# Side-chain edits in a minibinder against a PPOX class F420-dependent oxidoreductase

The target was a PPOX class F420-dependent oxidoreductase from Chloroflexota.

Target sequence: MAQIDQSDRFAALKKHQYANLFTYRKSGEAVKTPVWFALSGGKAYVMTTGDSGKVKRIRNNGRVLIGPSDQSGNPRGETIDAMARVLGPEEVEVAKEALDRKYGLIKAVFDFFMNVRGTQRAWVEITEAN

Starting binder sequence: MSEILKKVEKIIEKILKEDPEAKKLFEDSVKEIKGMSDEEIEKFNIKKSKYLNNPKYSLVVLYAGYRAGIKSEESFEKYEDFLKELIKEIEENQ

Folding the sequences together gives this model.
Amino acid sequence: MAQIDQSDRFAALKKHQYANLFTYRKSGEAVKTPVWFALSGGKAYVMTTGDSGKVKRIRNNGRVLIGPSDQSGNPRGETIDAMARVLGPEEVEVAKEALDRKYGLIKAVFDFFMNVRGTQRAWVEITEAN
Amino acid sequence: MSEILKKVEKIIEKILKEDPEAKKLFEDSVKEIKGMSDEEIEKFNIKKSKYLNNPKYSLVVLYAGYRAGIKSEESFEKYEDFLKELIKEIEENQ
Repeated sequence: MAQIDQSDRFAALKKHQYANLFTYRKSGEAVKTPVWFALSGGKAYVMTTGDSGKVKRIRNNGRVLIGPSDQSGNPRGETIDAMARVLGPEEVEVAKEALDRKYGLIKAVFDFFMNVRGTQRAWVEITEAN
Repeated sequence: MSEILKKVEKIIEKILKEDPEAKKLFEDSVKEIKGMSDEEIEKFNIKKSKYLNNPKYSLVVLYAGYRAGIKSEESFEKYEDFLKELIKEIEENQ
């Protein structure tokens, strides 16, 4: 395999504020959800609520699709096949830093709401599909 | 009532009197947030993203969340340093 820069895999996401993340039910049905994401080190990172349906689906099936969108979920480019996994506590710092850098106040507002409600967050790492 | 919450309320009162867009955002947000699940709050924040890059409107949305579903004042105290920085940015940009 040629040594292709892994950052090119997610390059279509670079200039976009939002993405649609497609995760799969056990039935094989794809479920589209809007997400914030940040790129770092050739990977994409998503922060979401720990008890969300998308987290449950990723724990069961790590294959996902991700594509850029506007804030209403309208596609702004092609979706990309990828693998997702939920990060453990010792792995989350890279994701947190990347999302803090991209979203600033937007993330701070989200964090405030989730912390006030006692909600745990989940951090998802997205890499290219093999 | 915590000192930081009193300060937030004073600033919000002024903002809502002076900025009709902030007033509409506040009123709409209180209605929308009430009764939302955590996943719905996430989606709400994405929907409101055009406002949440602005310190003033961010504070308005935070306060709307408090009015719609905050369980205790202790949450504001836990985030006092963040709120002070947000207030400082609002005052410097006005």

All structures and binding outcomes described here were computed rather than measured.

## The third helix and its neighbours

The first trial made the edit Glu42Lys in the binder's third helix. Glu42 had hydrogen-bonded to the target's Thr48 and the backbone of Thr49, touched Phe110 and formed a salt bridge with Lys54. Relative to the parent, meaning the best design so far, the edit weakened the predicted association and was dropped. The variant could not be placed reliably on the target, plausibly because an attraction to Lys54 had become a repulsion.

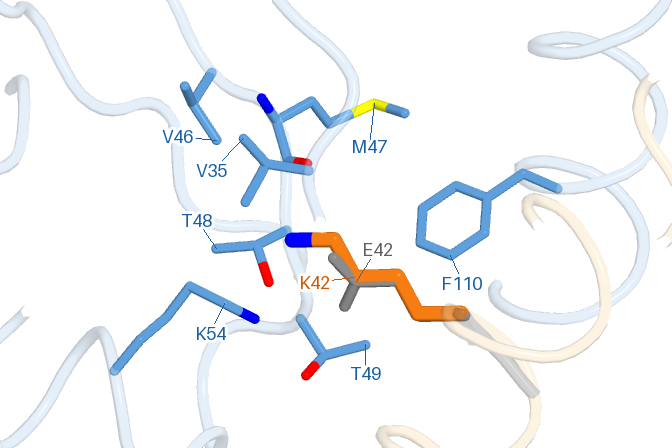
Glu42Lys laid onto the parent's pose, with the old side chain gray, the new one orange and target residues, including Thr48, Thr49 and Lys54, blue. Only one of the repeated predictions is pictured each time, with dashes for its possible hydrogen bonds; the text goes by what most predictions agree on, which may be fewer bonds.

The second trial paired Lys50Arg with Leu62Phe. Lys50 had only grazed the target's Gln71, whereas Leu62, in the fourth helix, had rested against its Val109 and Phe112. The variant was expected to bind more weakly than the parent and was set aside. No dependable arrangement of the complex emerged. A ring at position 62 may have crowded the target helix, although the two edits were not separated.

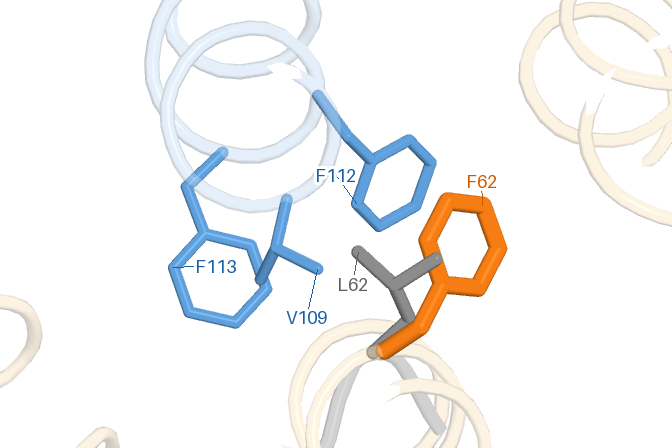
Leu62Phe beside the target's Val109, Phe112 and Phe113.

Glu42Leu and Leu62Asn next replaced both the partner of the target's Lys54 and the leucine lying against its Val109 and Phe112. The prediction flagged a large loss of affinity, and neither edit was kept. The binding geometry was again uncertain. Each edit had reversed the character of its site, presumably costing polar bonds at position 42 and hydrophobic contact at position 62.

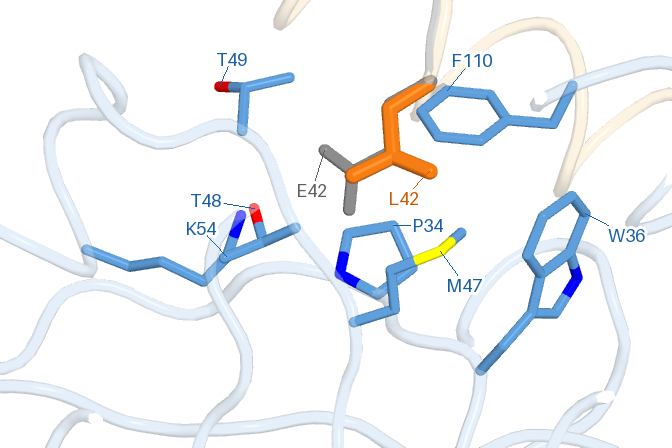
Glu42Leu among the target's Thr48, Thr49, Lys54 and Phe110.

The fourth trial combined Asn45Met with Glu89Phe. Asn45 had sat among the target's Trp36, Phe110 and Phe113, while Glu89, in the fifth helix, had made no lasting contact. Versus the parent, the variant was predicted to bind far better, and both edits were carried forward. Met45 kept the aromatic neighbours and also reached the target's Val109, whereas Phe89 stayed clear of the interface. A flexible, nonpolar side chain probably suited this pocket better than an amide, though a contribution from Phe89 could not be excluded.

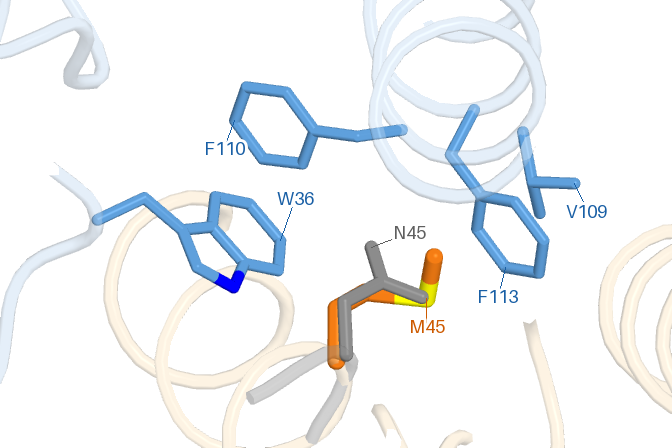
Asn45Met with the target's Trp36, Val109, Phe110 and Phe113.

Ile46Thr and Asn53Met were then tried together. Ile46 had lain across the target's Tyr18, Pro34, Val35 and Trp36, and Asn53 against its Ile106. The pair greatly weakened the modelled association and was discarded. Thr46 still met Tyr18 and hydrogen-bonded to Trp36 but lost Pro34 and Val35, while Met53 stayed against Ile106. The binder's Ser49 switched its hydrogen bond from Trp36 to Tyr18, and Glu42 lost its bond to the target backbone. Reduced nonpolar coverage at position 46 seemed the likeliest cause.

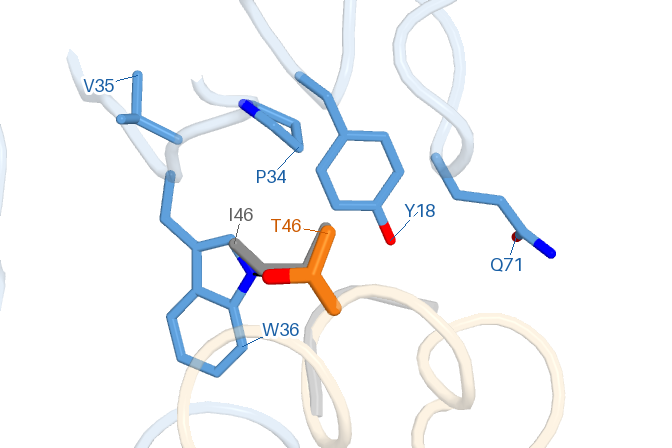
Ile46Thr with the target's Tyr18, Pro34, Val35 and Trp36.

Asp38Tyr altered a residue that had touched the target's Thr49, hydrogen-bonded to Thr119 and formed a salt bridge with Arg117, while lying near the like charge of Asp51. Weaker binding was expected of this variant, so the parent stood. Tyr38 touched only the target's Met114. Elsewhere, the binder's Lys71 gained hydrogen bonds to the target backbone, and Ser75 shifted from the target's Val116 to Phe112. The aspartate's polar bonds were apparently worth more than relief from the nearby negative charge.

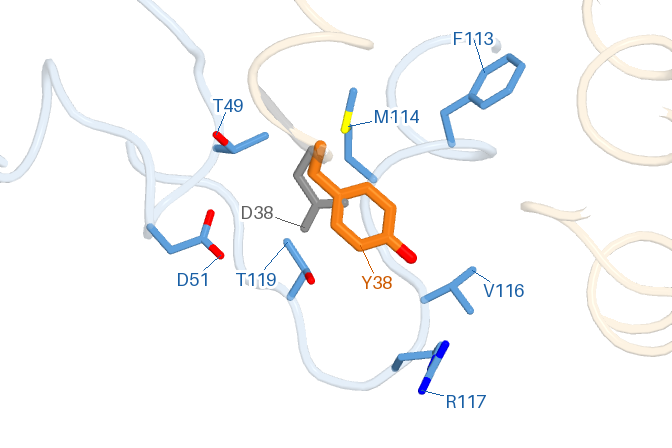
Asp38Tyr with target residues including Asp51, Met114, Arg117 and Thr119.

The seventh trial introduced Ile46Glu and Leu52Phe. Ile46 had covered the target's patch around Pro34 and Trp36, and Leu52 had met its Ile106 and Val109. A large loss of affinity was predicted, and the edits were rejected. With no reliable model of the complex, the cause remained an inference: a charge at position 46 would suit the nonpolar patch poorly, much as threonine seemed to, and Phe52 may have added crowding.

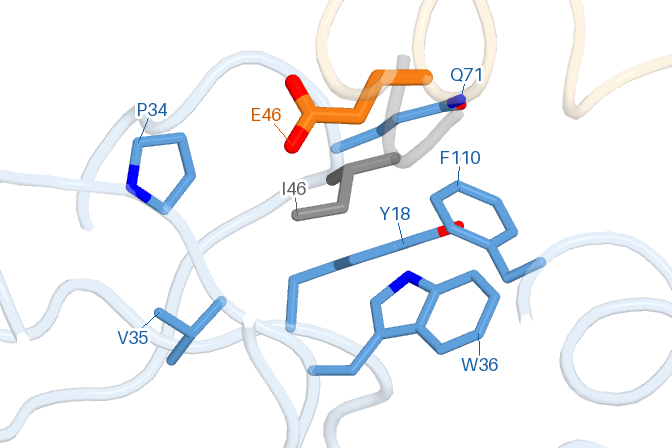
Ile46Glu with the target's Tyr18, Pro34, Val35 and Trp36.

Glu42Lys was next combined with Ser58Phe. Glu42 had engaged the target's Thr48, Thr49, Lys54 and Phe110, and Ser58, in the fourth helix, had touched its Leu105. The variant was computed to bind far worse than the parent and was abandoned. Like the other replacements of Glu42, it had no well-defined placement. The charge reversal had already been unfavorable alone, and bulk at position 58 may have compounded it.

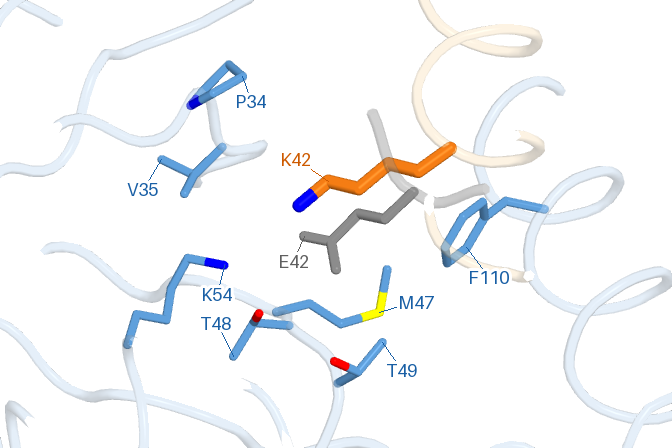
Glu42Lys with target residues including Thr48, Thr49, Lys54 and Phe110.

The ninth trial made Asn53Glu and Ser75Asn, at residues that had touched the target's Ile106 and Val116, respectively. Together they strengthened the predicted association, and the variant became the parent. Glu53 retained Ile106 and added a hydrogen bond to the target's Gln17, while Asn75, in the fifth helix, simply kept Val116. The longer reach of glutamate offered a plausible explanation, although neither edit was tested alone.

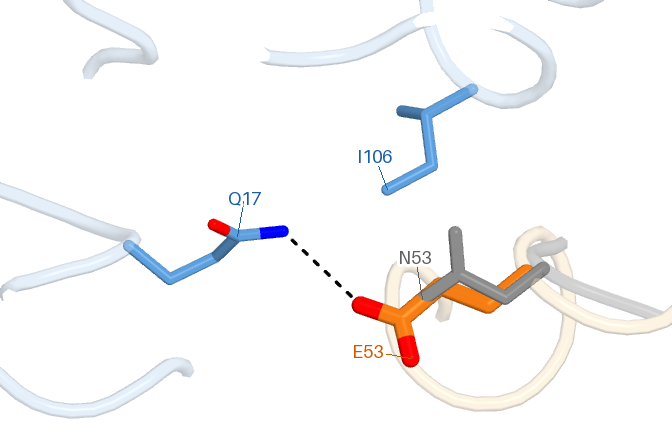
Asn53Glu with the target's Gln17 and Ile106.

Lys43Glu reversed the charge of a residue that had leaned on the target's Pro34. The variant was expected to bind about as tightly as the parent, and Lys43 was retained. Glu43 made the same contact, suggesting that the proline met the aliphatic part of either side chain and that charge mattered little.

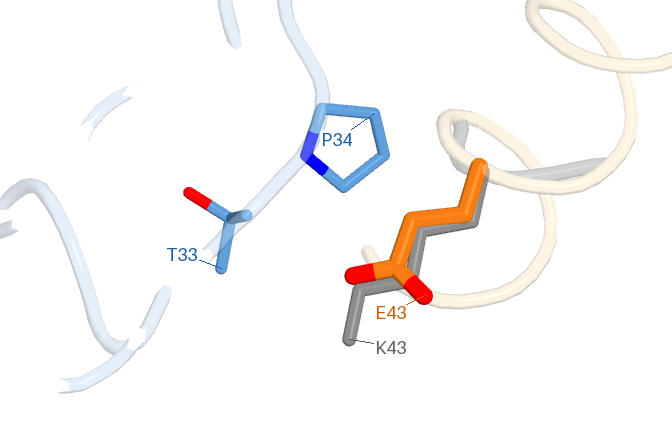
Lys43Glu with the target's Thr33 and Pro34.

## The loop between the fourth and fifth helices

The eleventh trial joined Ile70Val to Asn75Glu. Ile70, in the loop, had contacted the target's Phe113, Val116 and Arg117, and Asn75 had also met Val116. The calculation pointed to a loss of affinity, and the parent was kept. Val70 only brushed Val116, while Glu75 preserved its contact. The shorter valine probably could not span the same surface, though the new charge might also have contributed.

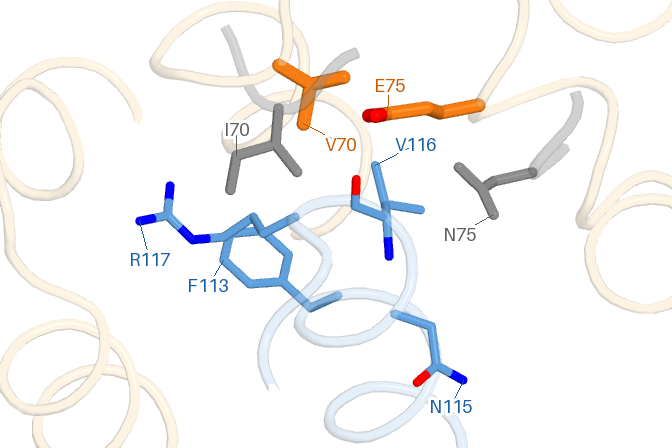
Ile70Val and Asn75Glu with the target's Phe113, Asn115, Val116 and Arg117.

Ile70Lys was then paired with Phe82Gln. Ile70 had spanned the target's Phe113, Val116 and Arg117, and Phe82, in the fifth helix, had covered its Leu105 and Ala108. Versus the parent, the variant bound worse in the prediction and was not pursued. Neither new residue held a persistent contact, consistent with a need for nonpolar side chains at both ends of this target helix.

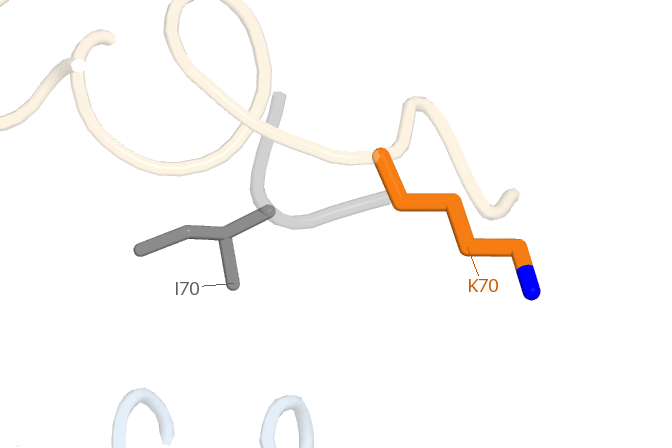
Ile70Lys, with the parent laid onto the new pose and no target residue near enough to be drawn.

## Contacts along the target's hydrophobic helix

Met45Asn and Glu53Asn restored two starting residues. Met45 had contacted the target's Trp36, Val109, Phe110 and Phe113, and Glu53 its Gln17 and Ile106. The reversal greatly weakened the computed association, so Met45 and Glu53 stayed. The asparagines lost the Val109 contact and the Gln17 hydrogen bond. Because the binder still carried Phe89 and Asn75, the result supported the joint importance of Met45 and Glu53, without dividing the credit between them.

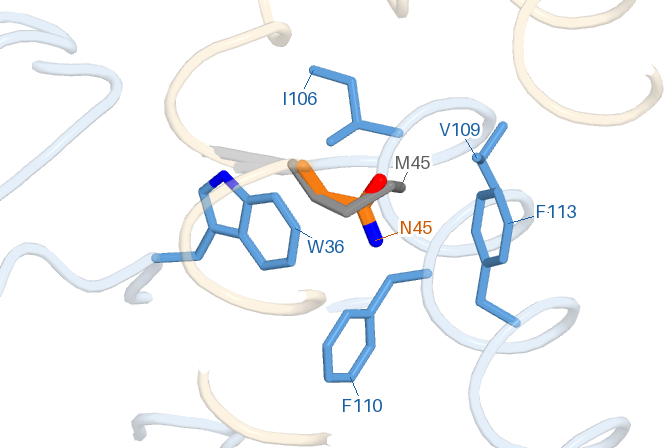
Met45Asn with the target's Trp36, Ile106, Val109, Phe110 and Phe113.

The fourteenth trial made Ile41Thr and Phe82Lys. Ile41, in the third helix, had lain against the target's Met114 and Arg117, and Phe82 against its Leu105 and Ala108. The variant was expected to bind much more weakly and was dropped. Thr41 kept only Met114, and Lys82 had no stable partner, although the binder's Leu83 now reached the target's Phe112. Lost hydrophobic contact at either edited site could have accounted for the decline.

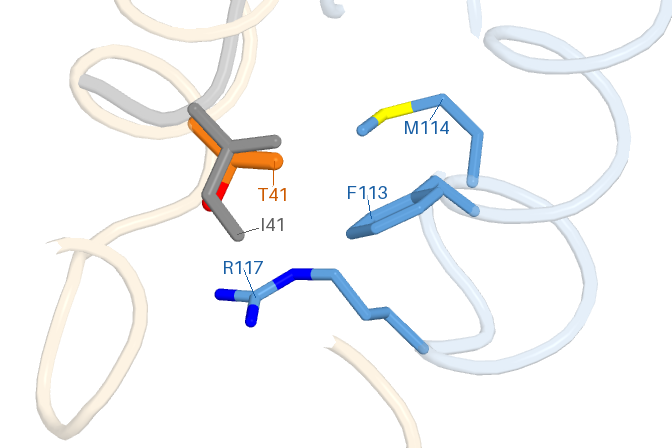
Ile41Thr with the target's Phe113, Met114 and Arg117.

Lys71Leu changed a loop residue that had only skimmed the target's Val116. The prediction indicated a gain in affinity, and the edit was carried forward. Leu71 settled against the target's Phe112 and Phe113, and the binder's Leu83 also met Phe112. In exchange, the binder's Ile33 lost Phe113, and its Met36 and Ile70 lost their contacts with the target's Arg117. Covering the aromatic rings with leucine apparently outweighed those losses.

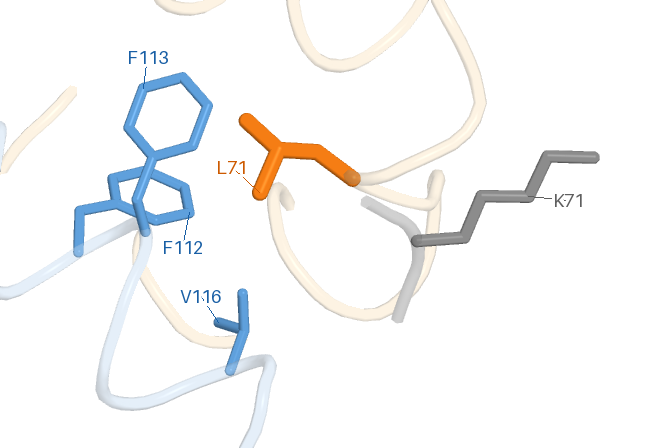
Lys71Leu with the target's Phe112, Phe113 and Val116.

Ser58Met and Val61Ile enlarged fourth-helix residues that had touched the target's Leu105 and Phe113, respectively. The variant was modelled as binding far worse than the parent and was rejected. Met58 additionally reached the target's Val109, but Ile61 scarcely met Phe113. The binder's Pro55 and Phe82 both lost Leu105, and its Ser49 lost the target's Ile106. The added bulk may have wedged closely fitted surfaces apart.

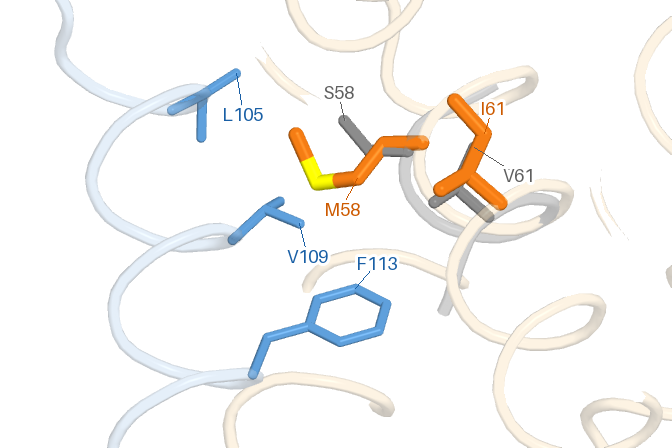
Ser58Met and Val61Ile with the target's Leu105, Val109 and Phe113.

Phe76Leu and Leu86Gly reduced fifth-helix residues that had rested on the target's Phe112 and Leu105, respectively. They weakened the predicted association and were not retained. Leu76 still met Phe112, but Gly86 made no sustained contact. The binder's Tyr79 touched the target's Asn115 without its former hydrogen bond, while Leu71 gained the target's Val116. Glycine probably both removed a useful contact and loosened the helix, though its effect was not isolated.

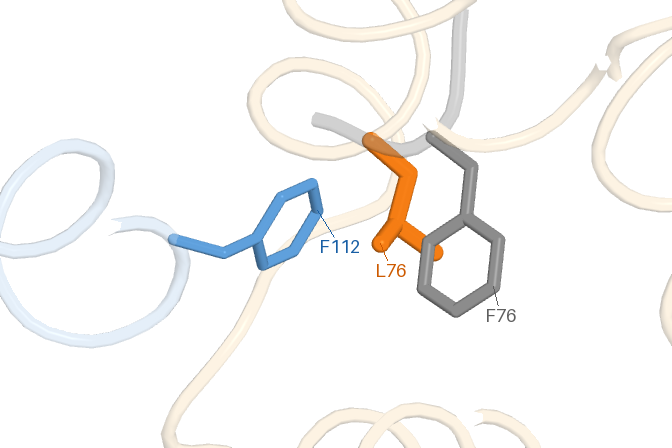
Phe76Leu beside the target's Phe112.

Glu39His and Val61Asn replaced residues that had contacted the target's Ser52 and Phe113, respectively. The variant was expected to bind less tightly, and the parent remained. His39 kept Ser52, whereas Asn61 made only glancing contact with the target's Val109 and Phe113. The binder's Phe76 lost the target's Phe112, although the Met36 backbone regained its hydrogen bond to the target's Arg117. An amide facing a hydrophobic surface was the more likely liability.

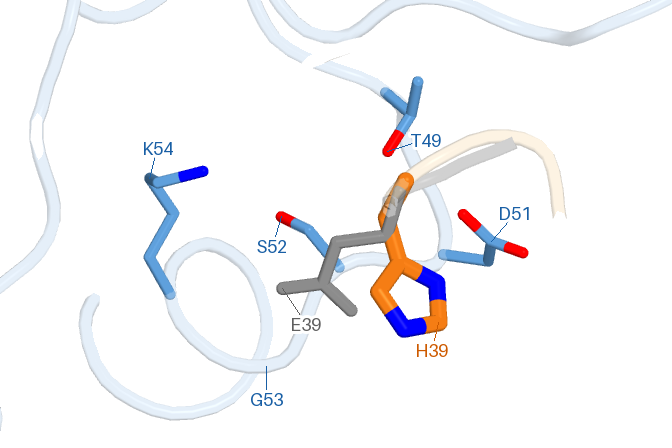
Glu39His with target residues including Asp51, Ser52 and Lys54.

## The interface as a whole

The best design carried Asn45Met, Asn53Glu, Lys71Leu, Ser75Asn and Glu89Phe. It was predicted to bind far better than the starting design, and its interface was modelled with confidence.

Final binder sequence: MSEILKKVEKIIEKILKEDPEAKKLFEDSVKEIKGMSDEEIEKFMIKKSKYLENPKYSLVVLYAGYRAGILSEENFEKYEDFLKELIKFIEENQ

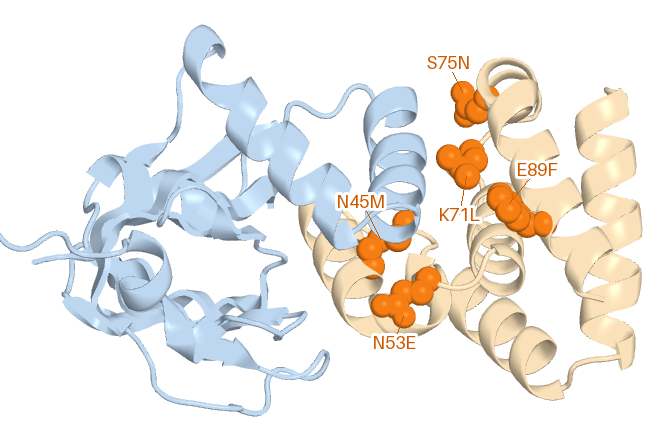
The final complex, with the target pale blue, the binder pale orange and side chains that differ from the start shown as orange spheres.

The predictions favored close nonpolar coverage of the target helix from Leu105 to Arg117 and of the patch around Trp36. On the binder, this meant methionine at 45, leucine at 71, isoleucine at 41, 46 and 70, leucine at 62 and 86, and phenylalanine at 76 and 82. Of these, only Leu71 was tested alone. The predictions also favored acidic residues with specific partners: Asp38 with the target's Arg117 and Thr119, Glu42 with its Thr48, Thr49 and Lys54, and probably Glu53 with its Gln17. Binder position 43 accepted either charge.

The disfavored variants removed those acidic anchors, put polar or shorter side chains at the hydrophobic contacts, or added bulk at binder positions 52, 58, 61 and 62. Greater hydrophobicity alone was therefore insufficient, and along the fourth helix the predictions preferred the compact Ser58 and Val61.